# Shaping a minibinder against a phage head-to-tail stopper

The target is a head-to-tail stopper from Caudoviricetes, the tailed phages. The site in question is a stretch of beta sheet bordered by loops and helical segments, with a mix of nonpolar, polar and charged side chains.

Target sequence: MLPSFADSTVLRVRPTWSRDARNNKVPDYGPAVPRVPLPGCHVEPGASLEVMGGVGDRFGGRDSVSIRWTVFAPPGVDVVATDAIELEDGVLYQVNGEPMRFKSPTGALSHVLFTLIDWK

The binder is a 70-residue protein with three helices.

Starting sequence: SRLLDEVRRLGERVARRLERKRGPRSARFNRKAFRRAIEAIEREAGEPEEYAAGMRVLIEDARAWLRILQ

Folding the sequences together gives this model.
């Protein structure tokens, strides 16, 4: 777990999946879908330079204004790219790609990092 | 303090090796992770012993990184 300044709780929304008339999988993030609390997070406004610094040169300019939040979460947190996150403002955000899972050798600095974008 | 200086020095050495072996993103992760951990120790340690114990944990992690990244 990250240091104690990481004491925010975010709500994970794992979509329920169904099939439309054409047999395509369609996710449902609506109010009936459980909100699962994820304690021990730290939420920062904007993009993480840790993600953007090495990757931003390759993605430069294409999606720079869409990242609203960066979340640092405890190691082993169960968040995947198709999840959504509801923050304290009551707004639902889309997880932007696969969470990065950082392991340090002794575990002292292990954490999971992901970014959130506005729902499209 | 001398422990803080050593944590910063070792964290930077790890970052430089990560940059060479895994690229700039890994280096930035390392730098930010160490900085956040240092800030947490400075905020939470009430006694010198707690401060020293926290800084030694970070030193051990950095040294473990340097062994792996040889």
């Amino acid at each position: 777990m990250l240091p104690s300044f990481a004491d925010s709780t975010v709500l994970r929304v794992r979509p329920t999946w169904s099939r439309d008339a054409r047999n395509n999988k369609v996710p449902d993030y609506g109010p009936a879908v459980p909100r699962v609390p994820l304690p021990g997070c730290h939420v920062e406004p904007g993009a993480s330079l840790e993600v953007m610094g090495g990757v931003g040169d390759r993605f430069g300019g294409r999606d720079s204004v869409s990242i609203r939040w960066t979340v640092f979460a405890p190691p082993g947190v169960d968040v995947v790219a198709t999840d959504a996150i509801e923050l304290e403002d009551g707004v639902l955000y889309q997880v932007n790609g696969e969470p990065m899972r950082f392991k340090s050798p002794t575990g002292a600095l292990s954490h999971v990092l992901f970014t959130l974008i506005d729902w499209k | 303090s001398r422990l803080l200086d050593e944590v910063r020095r070792l964290g930077e050495r790890v970052a430089r090796r990560l940059e060479r072996k895994r690229g700039p993103r890994s280096a930035r992760f390392n730098r930010k992770a160490f900085r956040r951990a240092i800030e947490a120790i400075e905020r939470e340690a009430g006694e010198p012993e707690e401060y020293a114990a926290g800084m030694r944990v970070l030193i051990e992690d950095a040294r473990a990184w340097l062994r792996i990244l040889q």

All structures and outcomes here are computed rather than measured, with each effect on binding judged from a predicted complex. Every trial is compared with the incumbent, the best design up to that point, and mutations always refer to the binder.

## Helix 2 along the target's sheet and loops

Trial 1 makes K32R/A40S, and the pair is predicted to stabilize the complex. The binder's K32 forms a salt bridge with target E44 and rests against target E50 and F72. Arginine keeps the latter two neighbors and moves the salt bridge to E50. Further along helix 2, A40 touches target P3, whereas serine sits against target S4 and hydrogen-bonds to its backbone. Either new polar contact could help, but the trial cannot separate them. Both mutations are carried forward.

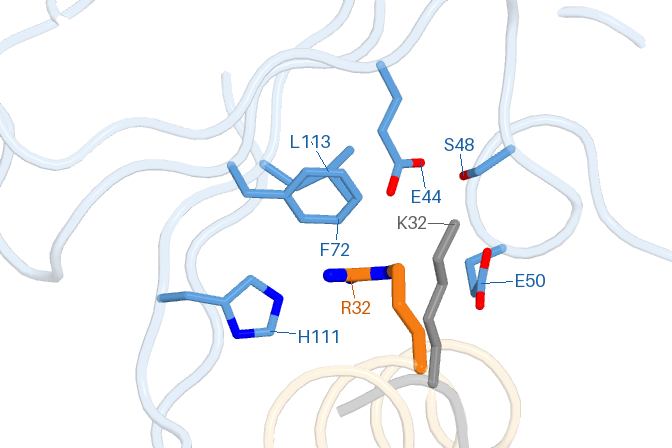
K32R, with the old side chain in gray, the new one in orange, and target residues including E44, E50 and F72 in blue. Here and below, any dashes link polar atoms that lie close in one sampled model; only those that persist from model to model count as bonds in the text.

Trial 2, F34D, leaves the prediction about the same, so the incumbent stays. The binder's F34 lies against L109 in a target loop, which the short, charged aspartate hardly reaches. The aromatic ring apparently contributes little here.

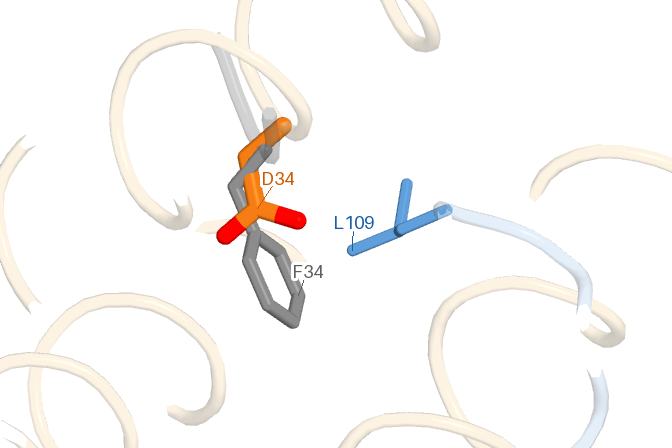
F34D beside target L109.

Trial 3 tries F34L at the same position and comes out ahead in the prediction. Leucine keeps the nonpolar contact with target L109. Elsewhere, binder S40 loses its hydrogen bond to target S4, and binder L58 loses touch with L109. Leucine may simply fit more comfortably than the ring, though the contacts do not explain the gain. F34L joins the incumbent.

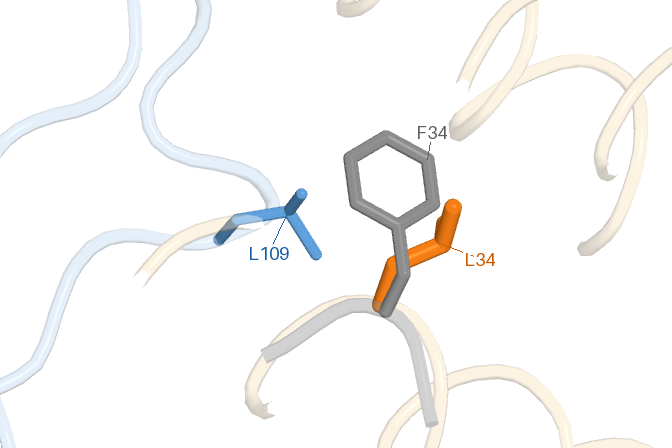
F34L beside target L109.

In trial 4, E44W has no clear predicted effect and is set aside. The binder's E44, distinct from the target residue of the same number, has no consistent partner in the incumbent. Tryptophan reaches target F5, while binder R25 loses its contact with target M100, so a gain and a loss may cancel.

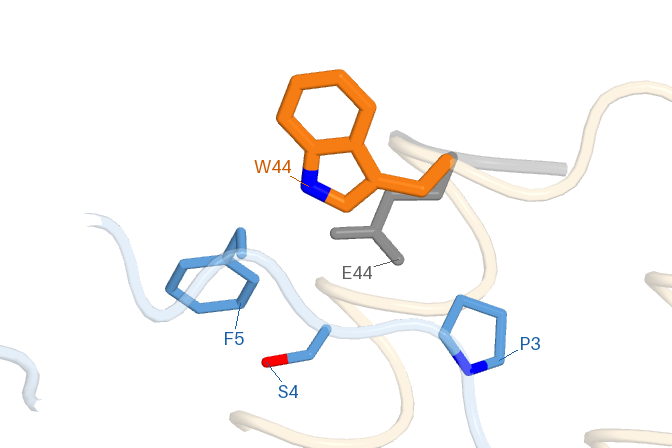
Binder mutation E44W near target P3, S4 and F5.

Trial 5 restores lysine with R32K, and the prediction is essentially level. In this incumbent, binder R32 only leans on target F72, while lysine forms a salt bridge with target E44. Neither positive side chain seems to have an advantage in this setting, and R32 stays.

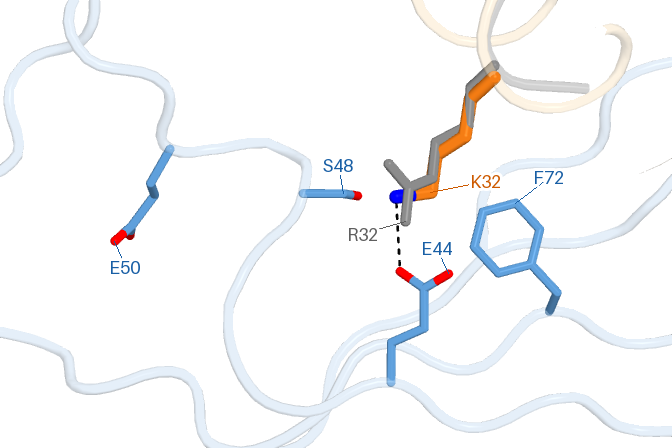
R32K among target E44, S48, E50 and F72.

With A33M in trial 6, the modelled interface deteriorates. The binder's A33 touches target L109, and methionine extends to target F72 and H111 as well. Touching more residues need not mean fitting better: the longer side chain probably crowds a spot where the helix runs close to the target. Alanine is retained.

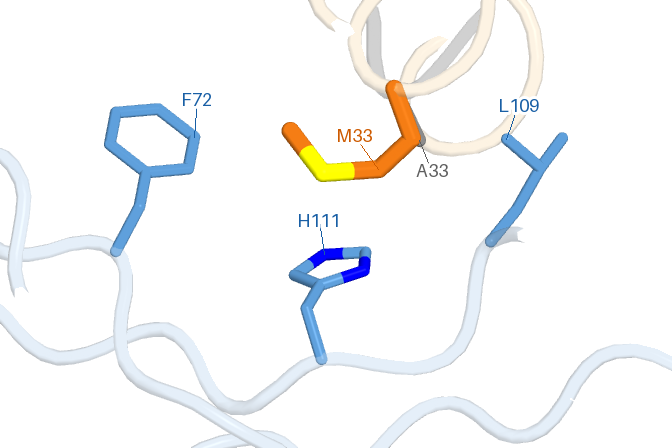
A33M with target F72, L109 and H111.

Trial 7, E44M, is predicted to bind about as well as the incumbent and is not kept. Where the binder's glutamate has no lasting contact, methionine only grazes target S4. With two different nonpolar replacements making no difference, this position looks peripheral.

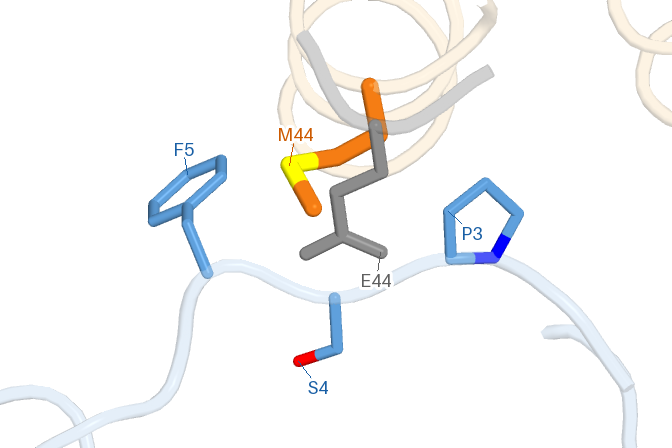
Binder mutation E44M near target P3, S4 and F5.

## Around target M100, F102 and the P105 loop

Trial 8 introduces R25L, and the predicted effect is neutral. Early in helix 2, the binder's R25 lies against target M100, while leucine lies against target E50 instead. This looks like an even trade, and the incumbent is unchanged.

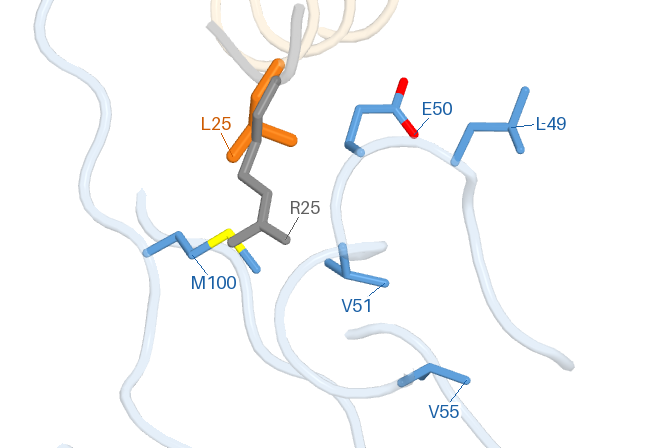
R25L with target residues including E50, V51, V55 and M100.

Trial 9 combines F29L/E60L, which is predicted to destabilize the complex severely. In the incumbent, binder F29 sits on a hydrophobic patch of the target's sheet formed by M100, F102 and L113, and binder E60, on helix 3, touches target T106. The variant cannot be placed reliably, so its contacts are unknown. Leucine may cover the patch too poorly, but the loss of E60 could also matter. Neither mutation is kept.

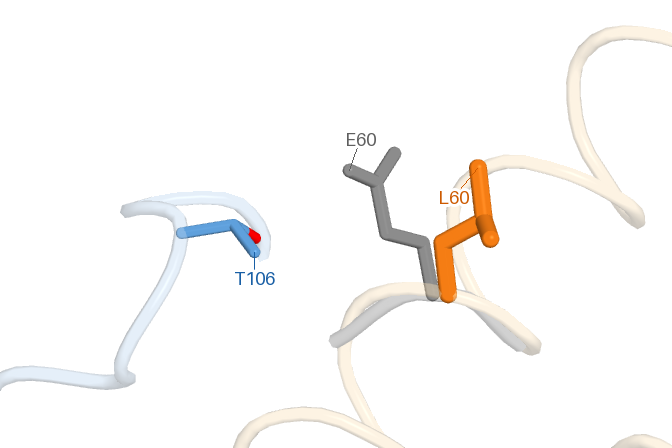
E60L near target T106, with the variant laid onto the earlier design's pose.

Trial 10, F29Y/A64G, comes out far behind in the prediction and is dropped. The binder shifts on the target. Its tyrosine touches target E50 and M100 but loses F102 and L113, and binder R25 also leaves M100. On helix 3, glycine scarcely meets target P105, where alanine made contact. A hydroxyl is costly to bury in a nonpolar patch, and glycine tends to loosen helices, so either mutation could be responsible.

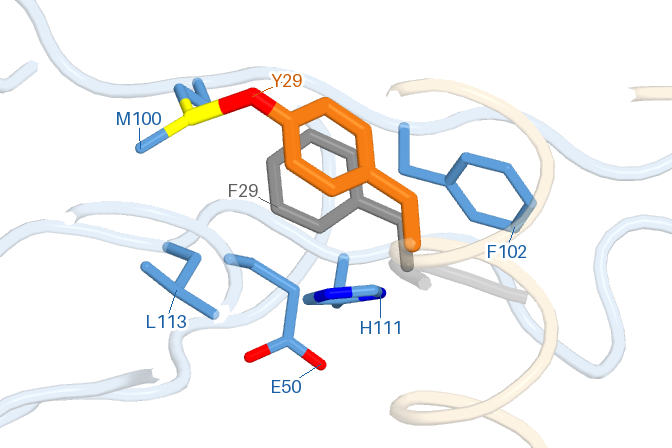
F29Y with target E50, M100, F102, H111 and L113.

For R43V/D61F in trial 11, the predicted effect is strongly negative. The binder's R43 has no regular target partner. Its D61, however, hydrogen-bonds to target S104 and T106, including the T106 backbone, and nestles against T106 and A108. The variant has no dependable modelled position. Since a phenylalanine side chain cannot make those bonds, D61F is the likelier cause, although valine is also a poor helix former. The incumbent stands.

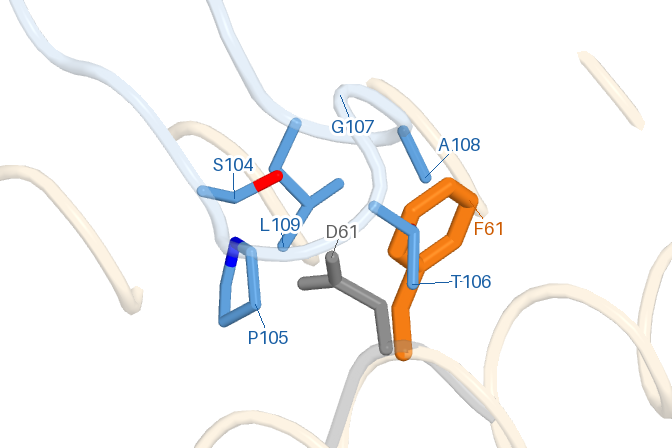
D61F beside the target loop from S104 to L109, with the variant laid onto the earlier design's pose.

Trial 12 makes F29M alone, and the variant is predicted to bind better. Methionine keeps phenylalanine's contacts with target M100, F102 and L113 and adds E50 and H111. Its flexible, nonpolar chain may follow the surface of the sheet more closely than a rigid ring can. F29M is carried forward.

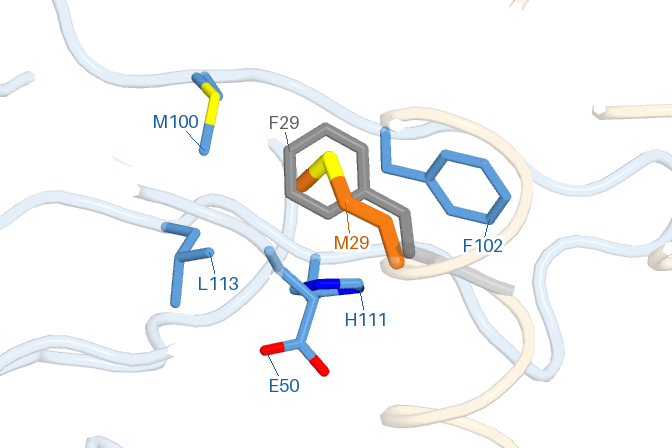
F29M with target E50, M100, F102, H111 and L113.

In trial 13, A64H/W65Y makes the modelled interface deteriorate sharply. Binder A64 and W65 both rest on target P105, and the tryptophan also spans target F102 and S104. No trustworthy arrangement emerges for the variant. Histidine may crowd the proline, or tyrosine may cover too little of the loop. Both mutations are discarded.

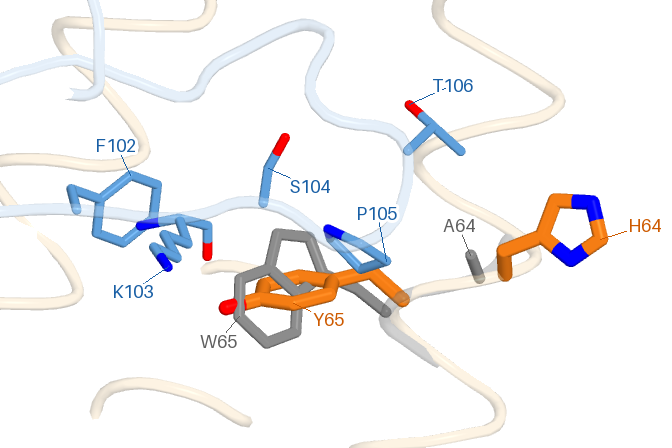
A64H and W65Y beside target F102 through T106, with the variant laid onto the earlier design's pose.

## The flanks of the site, at target E50 and T106

Trial 14 pairs R25I/R32A, and the predicted effect is positive. Isoleucine only brushes target M100, which binder R25 lay against. Alanine stays in contact with target E50 and F72 but gives up the salt bridge that R32 makes with target E44 in this incumbent.

Neighboring contacts rearrange too. Binder L18 meets target F102, binder R31 meets target E50 as binder M29 leaves it, and binder R28 trades target L49, including a backbone hydrogen bond, for V51. Removing two long, charged side chains may let the helix settle differently, though neither mutation can be credited alone. Both enter the incumbent.

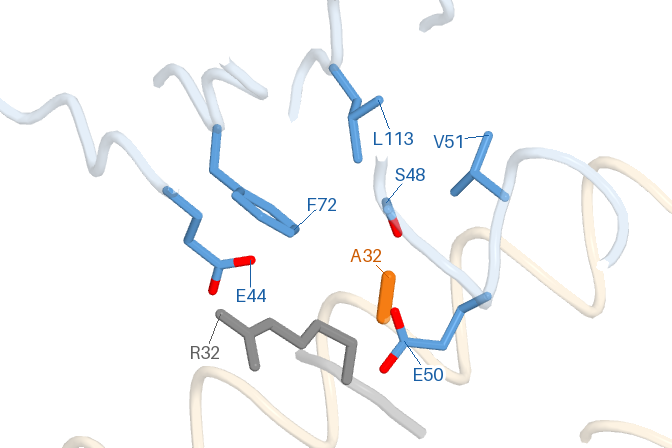
R32A with target residues including E44, E50, V51 and F72.

Trial 15, R28M, is predicted to stabilize the complex and is kept. The binder's R28 touches target E50, V51 and G53. Methionine holds on to E50 and V51 and reaches V55, M100 and L113, bridging a target helix and the sheet. An uncharged chain plausibly suits these largely hydrophobic surroundings better. Binder M29 also picks up contact with target L113, and binder R36 gains a hydrogen bond to target H42.

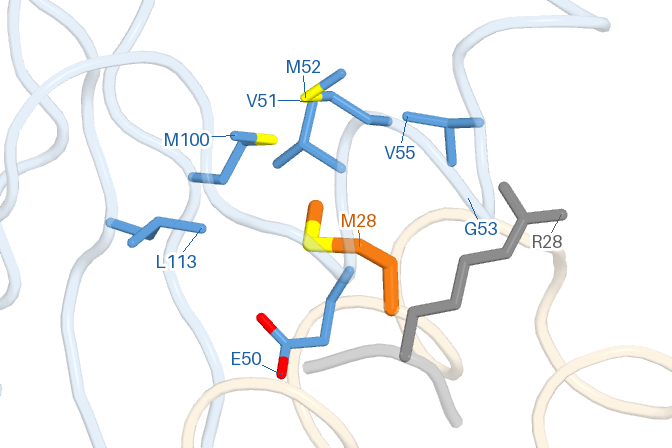
R28M with target residues including E50, V51, V55, M100 and L113.

Trial 16 makes D61R, which is predicted to bind far worse and is not adopted. The binder's aspartate accepts hydrogen bonds from target S104 and T106, whereas the arginine variant finds no reliable placement. This single mutation supports the suspicion from trial 11: the loop seems to need a short hydrogen-bond acceptor, a role neither arginine nor phenylalanine can fill.

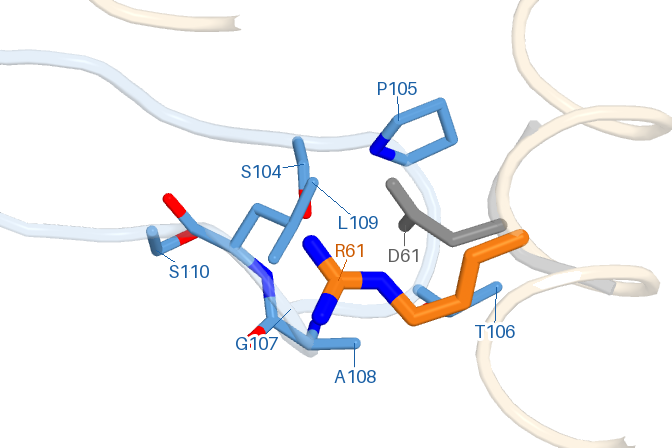
D61R beside the target loop from S104 to S110, with the variant laid onto the earlier design's pose.

## What this target wants from a binder

The best design overall comes from trial 15. It carries R25I/R28M/F29M/K32A/F34L/A40S relative to the start and is predicted to bind far better, with a confidently modelled interface.

Final sequence: SRLLDEVRRLGERVARRLERKRGPISAMMNRAALRRAIESIEREAGEPEEYAAGMRVLIEDARAWLRILQ

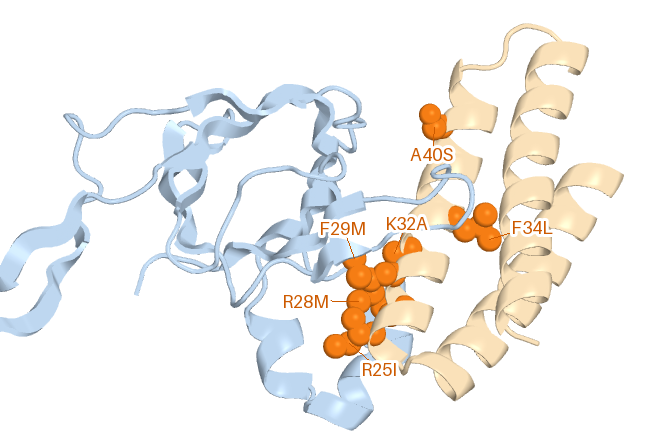
The whole final complex, with the target in pale blue, the binder in pale orange and side chains that differ from the start as orange spheres.

The predictions favor flexible, nonpolar side chains at binder positions 28 and 29, where two methionines together cover target V51, V55, M100, F102 and L113. On helix 3, they favor aspartate at 61 to hydrogen-bond with target S104 and T106. They also favor keeping the small A64 and broad W65 against target P105, although those positions are changed only in double mutants.

Along helix 2, the models prefer alanine to methionine at 33 and leucine to phenylalanine at 34, both beside target L109. A salt bridge from binder position 32 appears dispensable, and nonpolar bulk at binder position 44 brings no predicted benefit. The clearest things to avoid are crowding position 33 and replacing D61 with a bulky side chain that cannot accept hydrogen bonds.